Mutational analysis of a nanobody designed against sarcosine oxidase subunit gamma

The target is sarcosine oxidase subunit gamma from Sphingomonadales.

Target sequence: MPDAPDMPGWCRFDTGLAVAKIHITGGADVPGRLAAALGIDTPAPNRFTGNDDIALAAIAPGEWLLTGSGESVTEAMRRAEGIEDATVLAIDLTHGRTALRLEGPEGRDWLAAFTPLDLRPERLPTGAAVRTRLADIGVFIARTGEAPAFLLIVDQSYASHLRHLLS

Starting nanobody, numbered sequentially along the chain: QVQLQESGGGLVQAGGSLRLSCAASGYTDGTSAMAWYRQAPGKEREFVAAIKRDGSTVYADSVKGRFTISRDNAKNTVYLQMNSLKPEDTAVYYCAALEIELIPDTAYWGQGTQVTVSS

Modelled complex:
């Protein structure tokens, strides 16, 4: 039975993406200090910011998702944990996640069939980053491009279910 | 399911030391970190220290330099060495197993052990 040949041309798994979750409690101006420690702009709630190496999404109060190459994410976690006058817990989730990239109108249309999000650019602009559902799976979704383009991340335990939704 | 049992609490004079233990049983496959929290009467539970799966540690500012968290993987036990104790360290100390994941975060808690520091 073919598994890989059933993948649509508008999507790919991003097996090289490292992922970490950052929890911070205490302290003043934590979002600004975190962004400064990472050398990026402060992400507004439900937005992501980044540079050539990493992206940081503000997914809930006191909670951020960090993505990038393995080396860049490891260094960014170290910098975040160096923030003073706050308690920072940074956890590497790379081995516990599956990442999928969708491109173009066909990827958008597939995504629209399974998510309650309104995917119109005025409702989910480039730079948006949210946690929501994909069918009955919890998912992180970021809009990464105007063409359109999306990054989806789920816990690894749902990887088979995600593959089923694509077939 | 993780079950946690703390021990080692008691009464100690200010400046003294205590060592808390937390024995874990059950499955721990999802555990990202083992942690100690504490709760004084009339106050909210607060973070004390954590040891991550890779062995790295995190401390609250109020205990840095005085407390040390460690782990014995063979015994599935986490320790909190508490030195230079102060009356403000008086609290019930709880062990927690933290499962931090992309969407759900889950914590399993022990029953707690009382630490009382007299002046």
């Amino acid at each position: 039975m073919p598994d890989a040949p059933d993948m649509p041309g508008w999507c790919r798994f991003d097996t090289g993406l490292a992922v970490a979750k950052i929890h911070i409690t205490g302290g003043a101006d934590v979002p600004g200090r975190l962004a400064a420690a990472l050398g990026i702009d402060t992400p507004a709630p439900n937005r992501f910011t980044g540079n050539d190496d990493i992206a940081l999404a503000a997914i809930a109060p006191g909670e951020w998702l960090l993505t990038g190459s393995g080396e860049s994410v490891t260094e960014a976690m170290r910098r975040a944990e160096g923030i003073e006058d706050a308690t920072v817990l940074a956890i590497d989730l790379t081995h516990g996640r599956t990442a999928l990239r969708l491109e173009g109108p066909e990827g958008r249309d597939w995504l629209a069939a399974f998510t309650p999000l309104d995917l119109r650019p005025e409702r989910l602009p480039t730079g948006a980053a949210v946690r929501t559902r994909l069918a009955d799976i919890g998912v992180f979704i970021a809009r990464t491009g105007e063409a359109p383009a999306f990054l989806l991340i789920v816990d690894q335990s749902y990887a088979s279910h995600l593959r089923h939704l694509l077939s | 399911q993780v079950q946690l049992q703390e021990s080692g609490g008691g009464l100690v004079q200010a400046g003294g030391s205590l060592r808390l233990s937390c024995a874990a049983s059950g499955y721990t496959d999802g555990t990202s970190a083992m942690a100690w929290y504490r709760q004084a009467p009339g106050k909210e539970r607060e973070f004390v220290a954590a040891i991550k799966r890779d062995g790295s540690t995190v401390y609250a500012d109020s205990v840095k330099g005085r407390f040390t968290i460690s782990r014995d993987n063979a015994k599935n036990t986490v320790y909190l060495q508490m030195n230079s104790l102060k009356p403000e360290d008086t609290a019930v100390y709880y062990c927690a197993a933290l499962e931090i994941e992309l969407i759900p975060d889950t914590a399993y808690w022990g029953q707690g052990t009382q630490v009382t520091v007299s002046s």

All structures and binding outcomes here are computational predictions, and none has been measured experimentally.

The first variant combines Val58→Leu in CDR2 with Glu101→Phe and Asp105→Asn in CDR3, and ranks far worse than the starting design, which remains the template. In the template, Val58 grazes target Val88 and Leu89, and Glu101 makes a backbone hydrogen bond to target Lys21 while lying near the like-charged target Asp155. Binder Asp105 forms a salt bridge with target Lys21 and a hydrogen bond with His23. The variant cannot be placed reliably on the target. Loss of the salt bridge is a plausible cause, but the mutations cannot be judged separately.

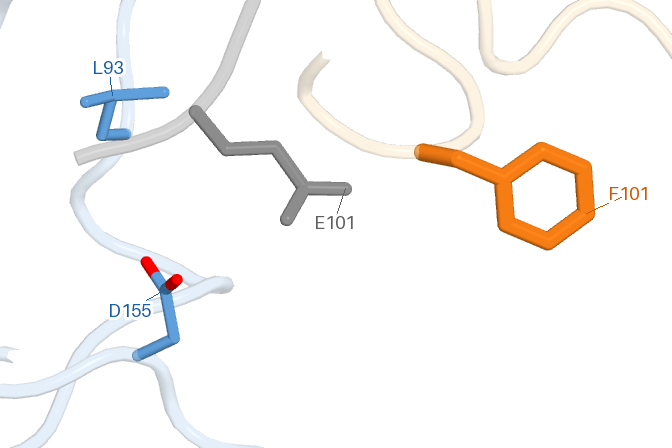
Glu101→Phe laid onto the template pose near target Leu93 and Asp155, with the old side chain gray, the new one orange and target residues blue. Here and below, any dashes link polar atoms that lie close in one sampled model; the text goes by what most predictions agree on, which may be fewer bonds.

Ile103→Phe, in CDR3, is predicted to be strongly deleterious. The isoleucine rests against target Arg131 and Gly138, whereas the phenylalanine variant has no dependable binding mode. Both side chains are hydrophobic, and the contacts do not explain so large a decline.

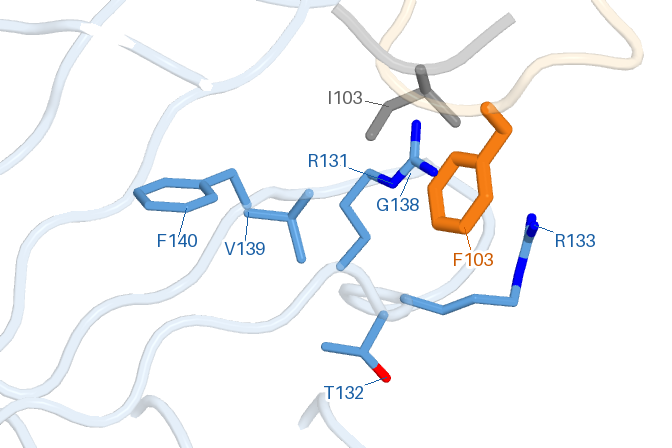
Ile103→Phe beside target Arg131, Gly138, Val139 and Phe140.

With Leu102→Ala, also in CDR3, the modelled interface deteriorates sharply. The leucine sits among target Leu65, Phe140, Ile153 and Val154, and its backbone hydrogen-bonds to target Lys21. Alanine is probably too short to cover this hydrophobic patch, which would explain why the variant's position becomes uncertain.

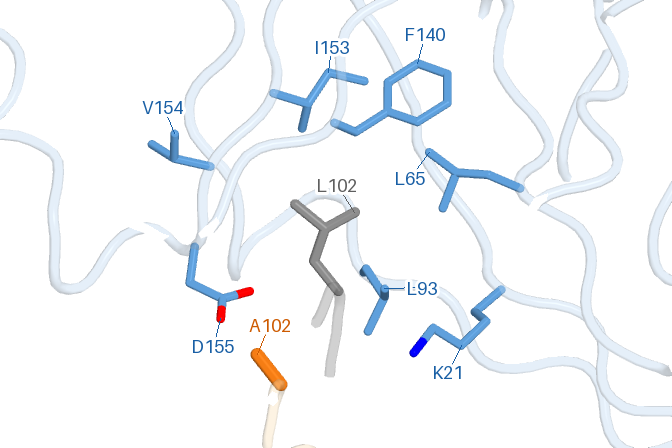
Leu102→Ala laid onto the template pose among target Lys21, Leu65, Phe140, Ile153 and Val154.

Leu102→Thr also ranks far worse, again without a credible pose. Threonine is larger than alanine, but it is polar, branches close to the backbone and lacks the reach of leucine. Together, these variants suggest that the patch needs a sizeable nonpolar side chain.

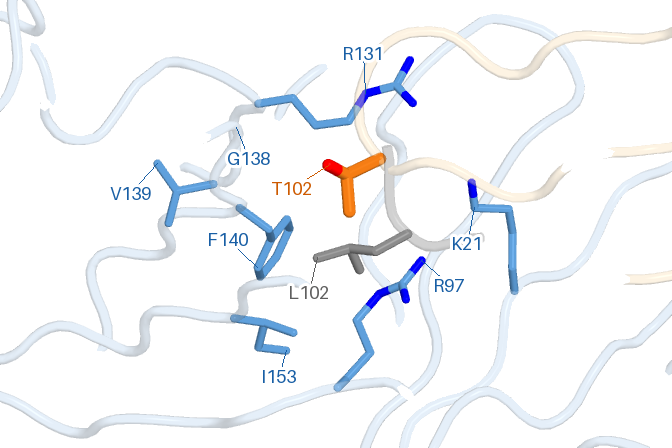
Leu102→Thr with target Lys21, Arg131, Phe140 and Ile153.

The CDR3 combination of Leu98→Arg, Ile103→Pro and Asp105→Ser is predicted to be highly deleterious. It puts a charge where Leu98 brushes target Leu89, replaces the side chain lying against target Arg131 and Gly138, and removes the carboxylate paired with target Lys21. No reliable complex emerges, and any of these changes could contribute.

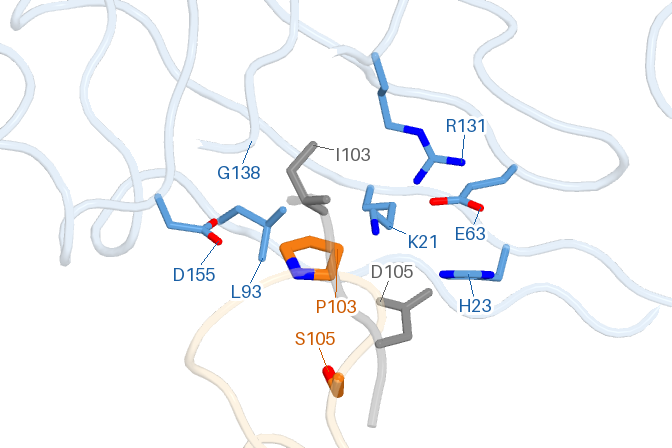
Ile103→Pro and Asp105→Ser laid onto the template pose near target Lys21, His23, Glu63, Arg131 and Gly138.

Ile103→Pro alone ranks far worse as well, so this mutation is enough to unsettle the predicted complex. Besides replacing the isoleucine that meets target Arg131 and Gly138, proline restricts the backbone and removes an amide hydrogen. It may therefore distort the loop that presents the neighbouring Leu102.

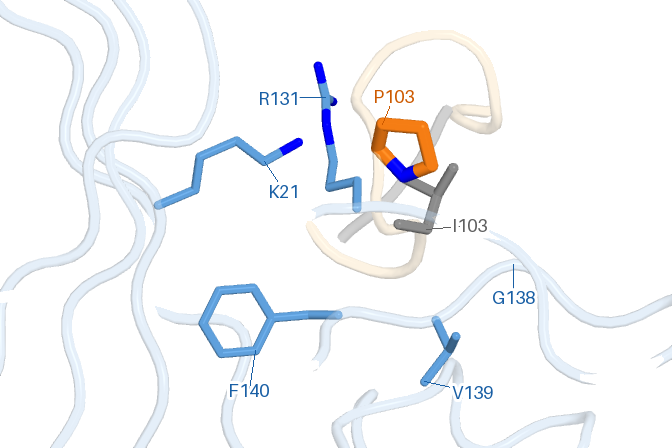
Ile103→Pro with target Lys21, Arg131, Gly138 and Phe140.

With Ala107→Thr in CDR3, the modelled interface improves, and this variant becomes the template. Neither residue makes lasting contact with the target, so direct interactions do not account for the gain. An effect on the conformation of the loop is possible.

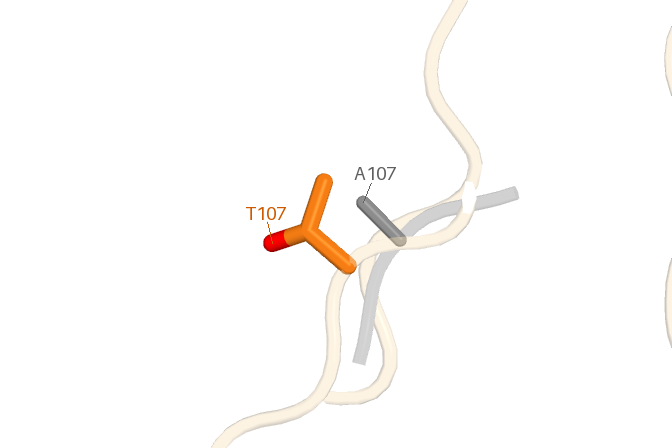
Ala107→Thr, with no target residue close enough to be drawn.

Tyr59→Lys, in CDR2, is predicted to be neutral and is not retained. Neither the aromatic ring nor the charged side chain that replaces it engages the target steadily, consistent with a position outside the interface.

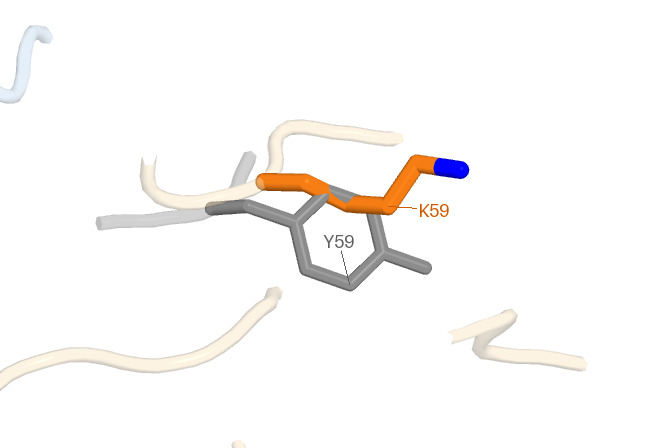
Tyr59→Lys, with no target residue near enough to appear.

The Ile100→Gln variant ranks worse than the template. This CDR3 isoleucine lies against target Lys21, His23, Leu89 and Ile91, all on strands, and with glutamine the binder's placement is uncertain. A polar amide probably suits the aliphatic surface of Leu89 and Ile91 poorly, since covering it would cost hydrogen bonds to water.

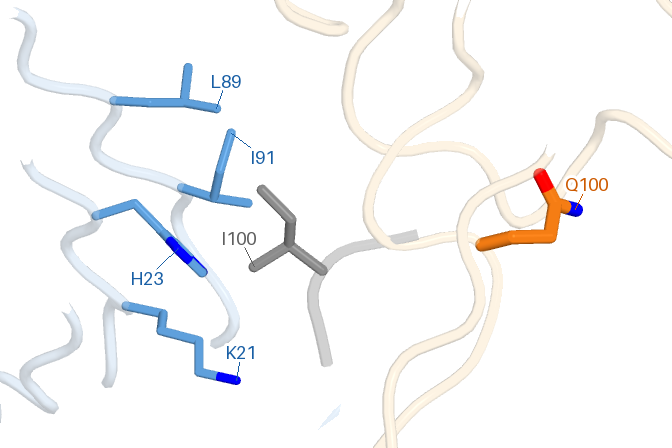
Ile100→Gln laid onto the template pose against target Lys21, His23, Leu89 and Ile91.

When Lys52→Thr and Tyr59→Arg in CDR2 are combined with Leu98→Thr in CDR3, the modelled interface deteriorates severely. In the template, Lys52 forms a salt bridge with target Glu81, hydrogen-bonds to the backbone of target Ala90 and lies along Leu89 and Ile91. Threonine has neither the charge nor the length to do the same, and the variant yields no trustworthy pose. Because binder Tyr59 and Leu98 make little or no contact, loss of the lysine is the likeliest cause, although no variant isolates it.

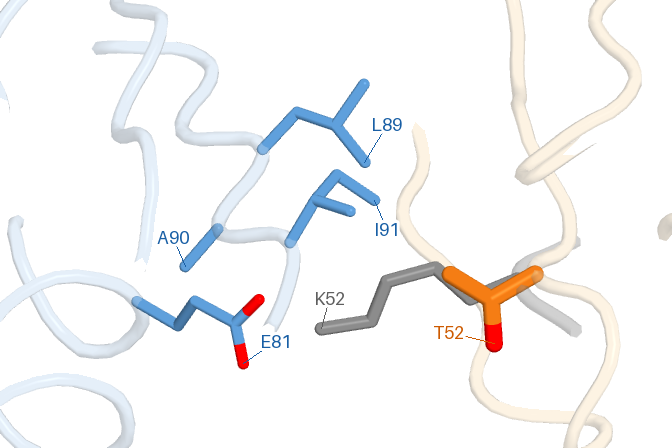
Lys52→Thr laid onto the template pose near target Glu81, Leu89, Ala90 and Ile91.

Ile103→Phe, now made on the template carrying Thr107, is predicted to be beneficial and is carried forward. The phenylalanine contacts target Arg131, Gly138 and Val139, as the isoleucine does in this background. Meanwhile, binder Leu102 loses its packing against target Phe140 and a backbone hydrogen bond to target Arg131. A flat ring may fit well against arginine and glycine, but the contacts alone do not explain the gain. The same mutation ranks far worse alongside Ala107, so its effect appears to depend on the rest of the loop, or the prediction itself is sensitive here.

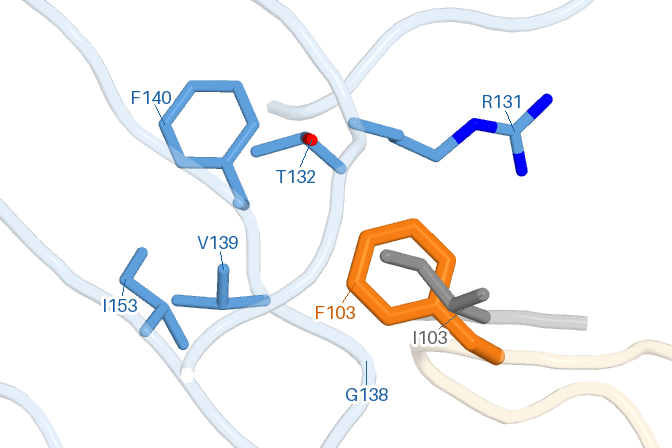
Ile103→Phe with target Arg131, Gly138, Val139, Phe140 and Ile153.

Asp105→Arg ranks far worse than the new template. The aspartate pairs with target Lys21 and hydrogen-bonds to His23, although it also lies near the acidic target Glu63. Arginine could in principle complement Glu63, yet the variant has no well-defined pose. Breaking the salt bridge and placing a bulky cation beside Lys21 probably outweighs any relief of repulsion.

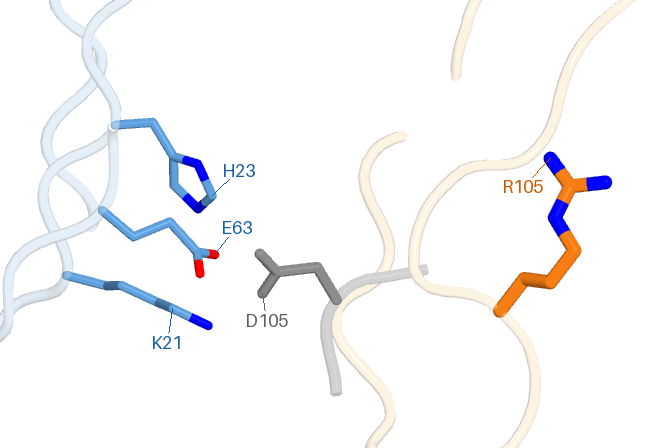
Asp105→Arg laid onto the template pose near target Lys21, His23 and Glu63.

A variant with Ser32→Asn and Met34→Thr in CDR1 and Pro104→Glu in CDR3 ranks better and becomes the template. Asn32 touches target Ile91 just as the serine does, and positions 34 and 104 have no persistent target contact before or after. Elsewhere, binder Leu102 regains its backbone hydrogen bond to target Arg131. Removing the nearby proline may let the loop settle against the target, but the improvement cannot be assigned to any single mutation.

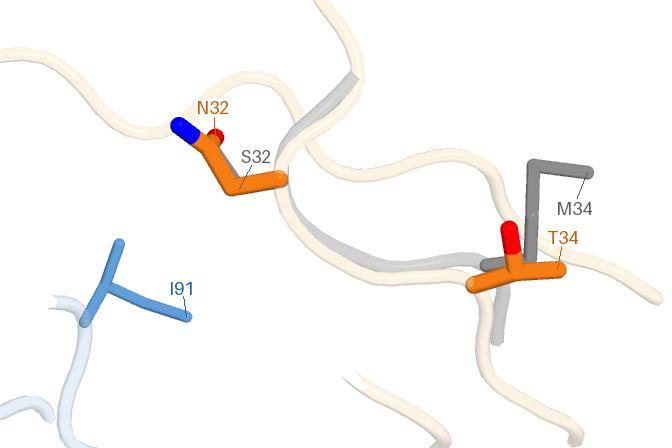
Ser32→Asn and Met34→Thr with target Ile91.

Asn32→Arg leaves the ranking essentially unchanged, and the template keeps asparagine. The longer side chain maintains contact with target Ile91 and also reaches Leu93. Extra contact at this CDR1 position thus brings no clear predicted advantage.

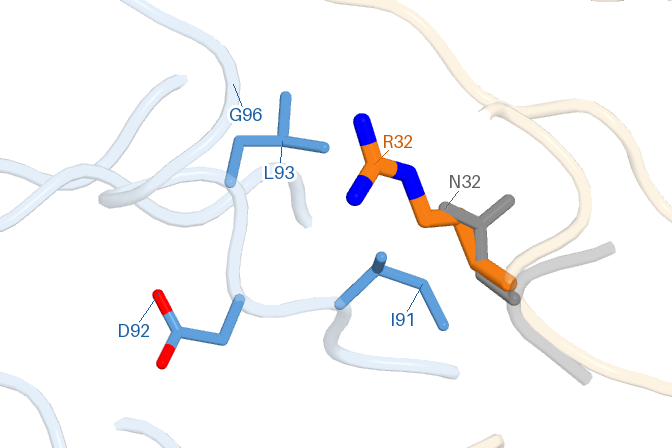
Asn32→Arg beside target Ile91, Asp92, Leu93 and Gly96.

Phe103→His is predicted to be neutral, so phenylalanine stays. Histidine preserves the packing against target Arg131 and Gly138, loses contact with Val139 and gains a backbone hydrogen bond to Arg131. These changes may offset each other, and in this background either flat ring seems acceptable.

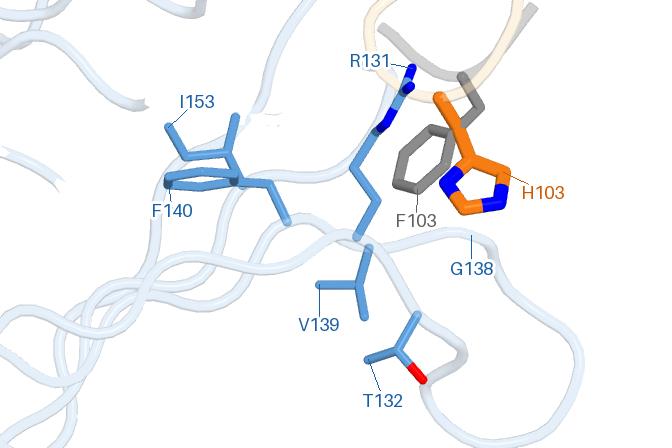
Phe103→His with target Arg131, Gly138, Val139 and Phe140.

The best design overall carries Ser32→Asn, Met34→Thr, Ile103→Phe, Pro104→Glu and Ala107→Thr. It ranks far better than the starting nanobody, and its interface is predicted with moderate confidence.

Final sequence: QVQLQESGGGLVQAGGSLRLSCAASGYTDGTNATAWYRQAPGKEREFVAAIKRDGSTVYADSVKGRFTISRDNAKNTVYLQMNSLKPEDTAVYYCAALEIELFEDTTYWGQGTQVTVSS

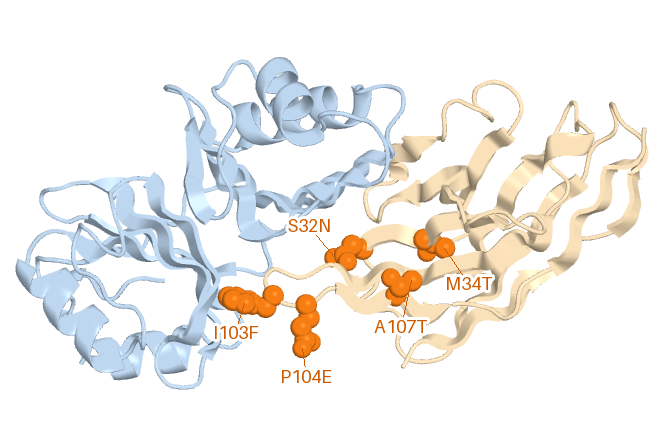
The final complex, with the target pale blue, the binder pale orange and side chains that differ from the start shown as orange spheres.

Against this target, the predictions favor a CDR3 that covers the strands with nonpolar side chains while making polar contacts to target Lys21. This means an aliphatic residue such as isoleucine at binder position 100, leucine at 102 against target Leu65 and Ile153, and aspartate at 105 facing target Lys21 and His23. Backbone hydrogen bonds link binder positions 101 and 102 to Lys21, and 102 also to Arg131. In CDR2, the long, positively charged Lys52 appears worth keeping for its reach to target Glu81, though it is changed only in combination. Framework residues Phe47 and Asp61 contact target Thr87 and Asp85, respectively, but their importance is untested.

Around this core, the predictions favor Thr107, the combination of Asn32, Thr34 and Glu104, and phenylalanine at 103 once Thr107 is present, with histidine comparable in the final background. They disfavor a polar residue at 100, a short side chain at 102, proline at 103 and a positive charge at 105.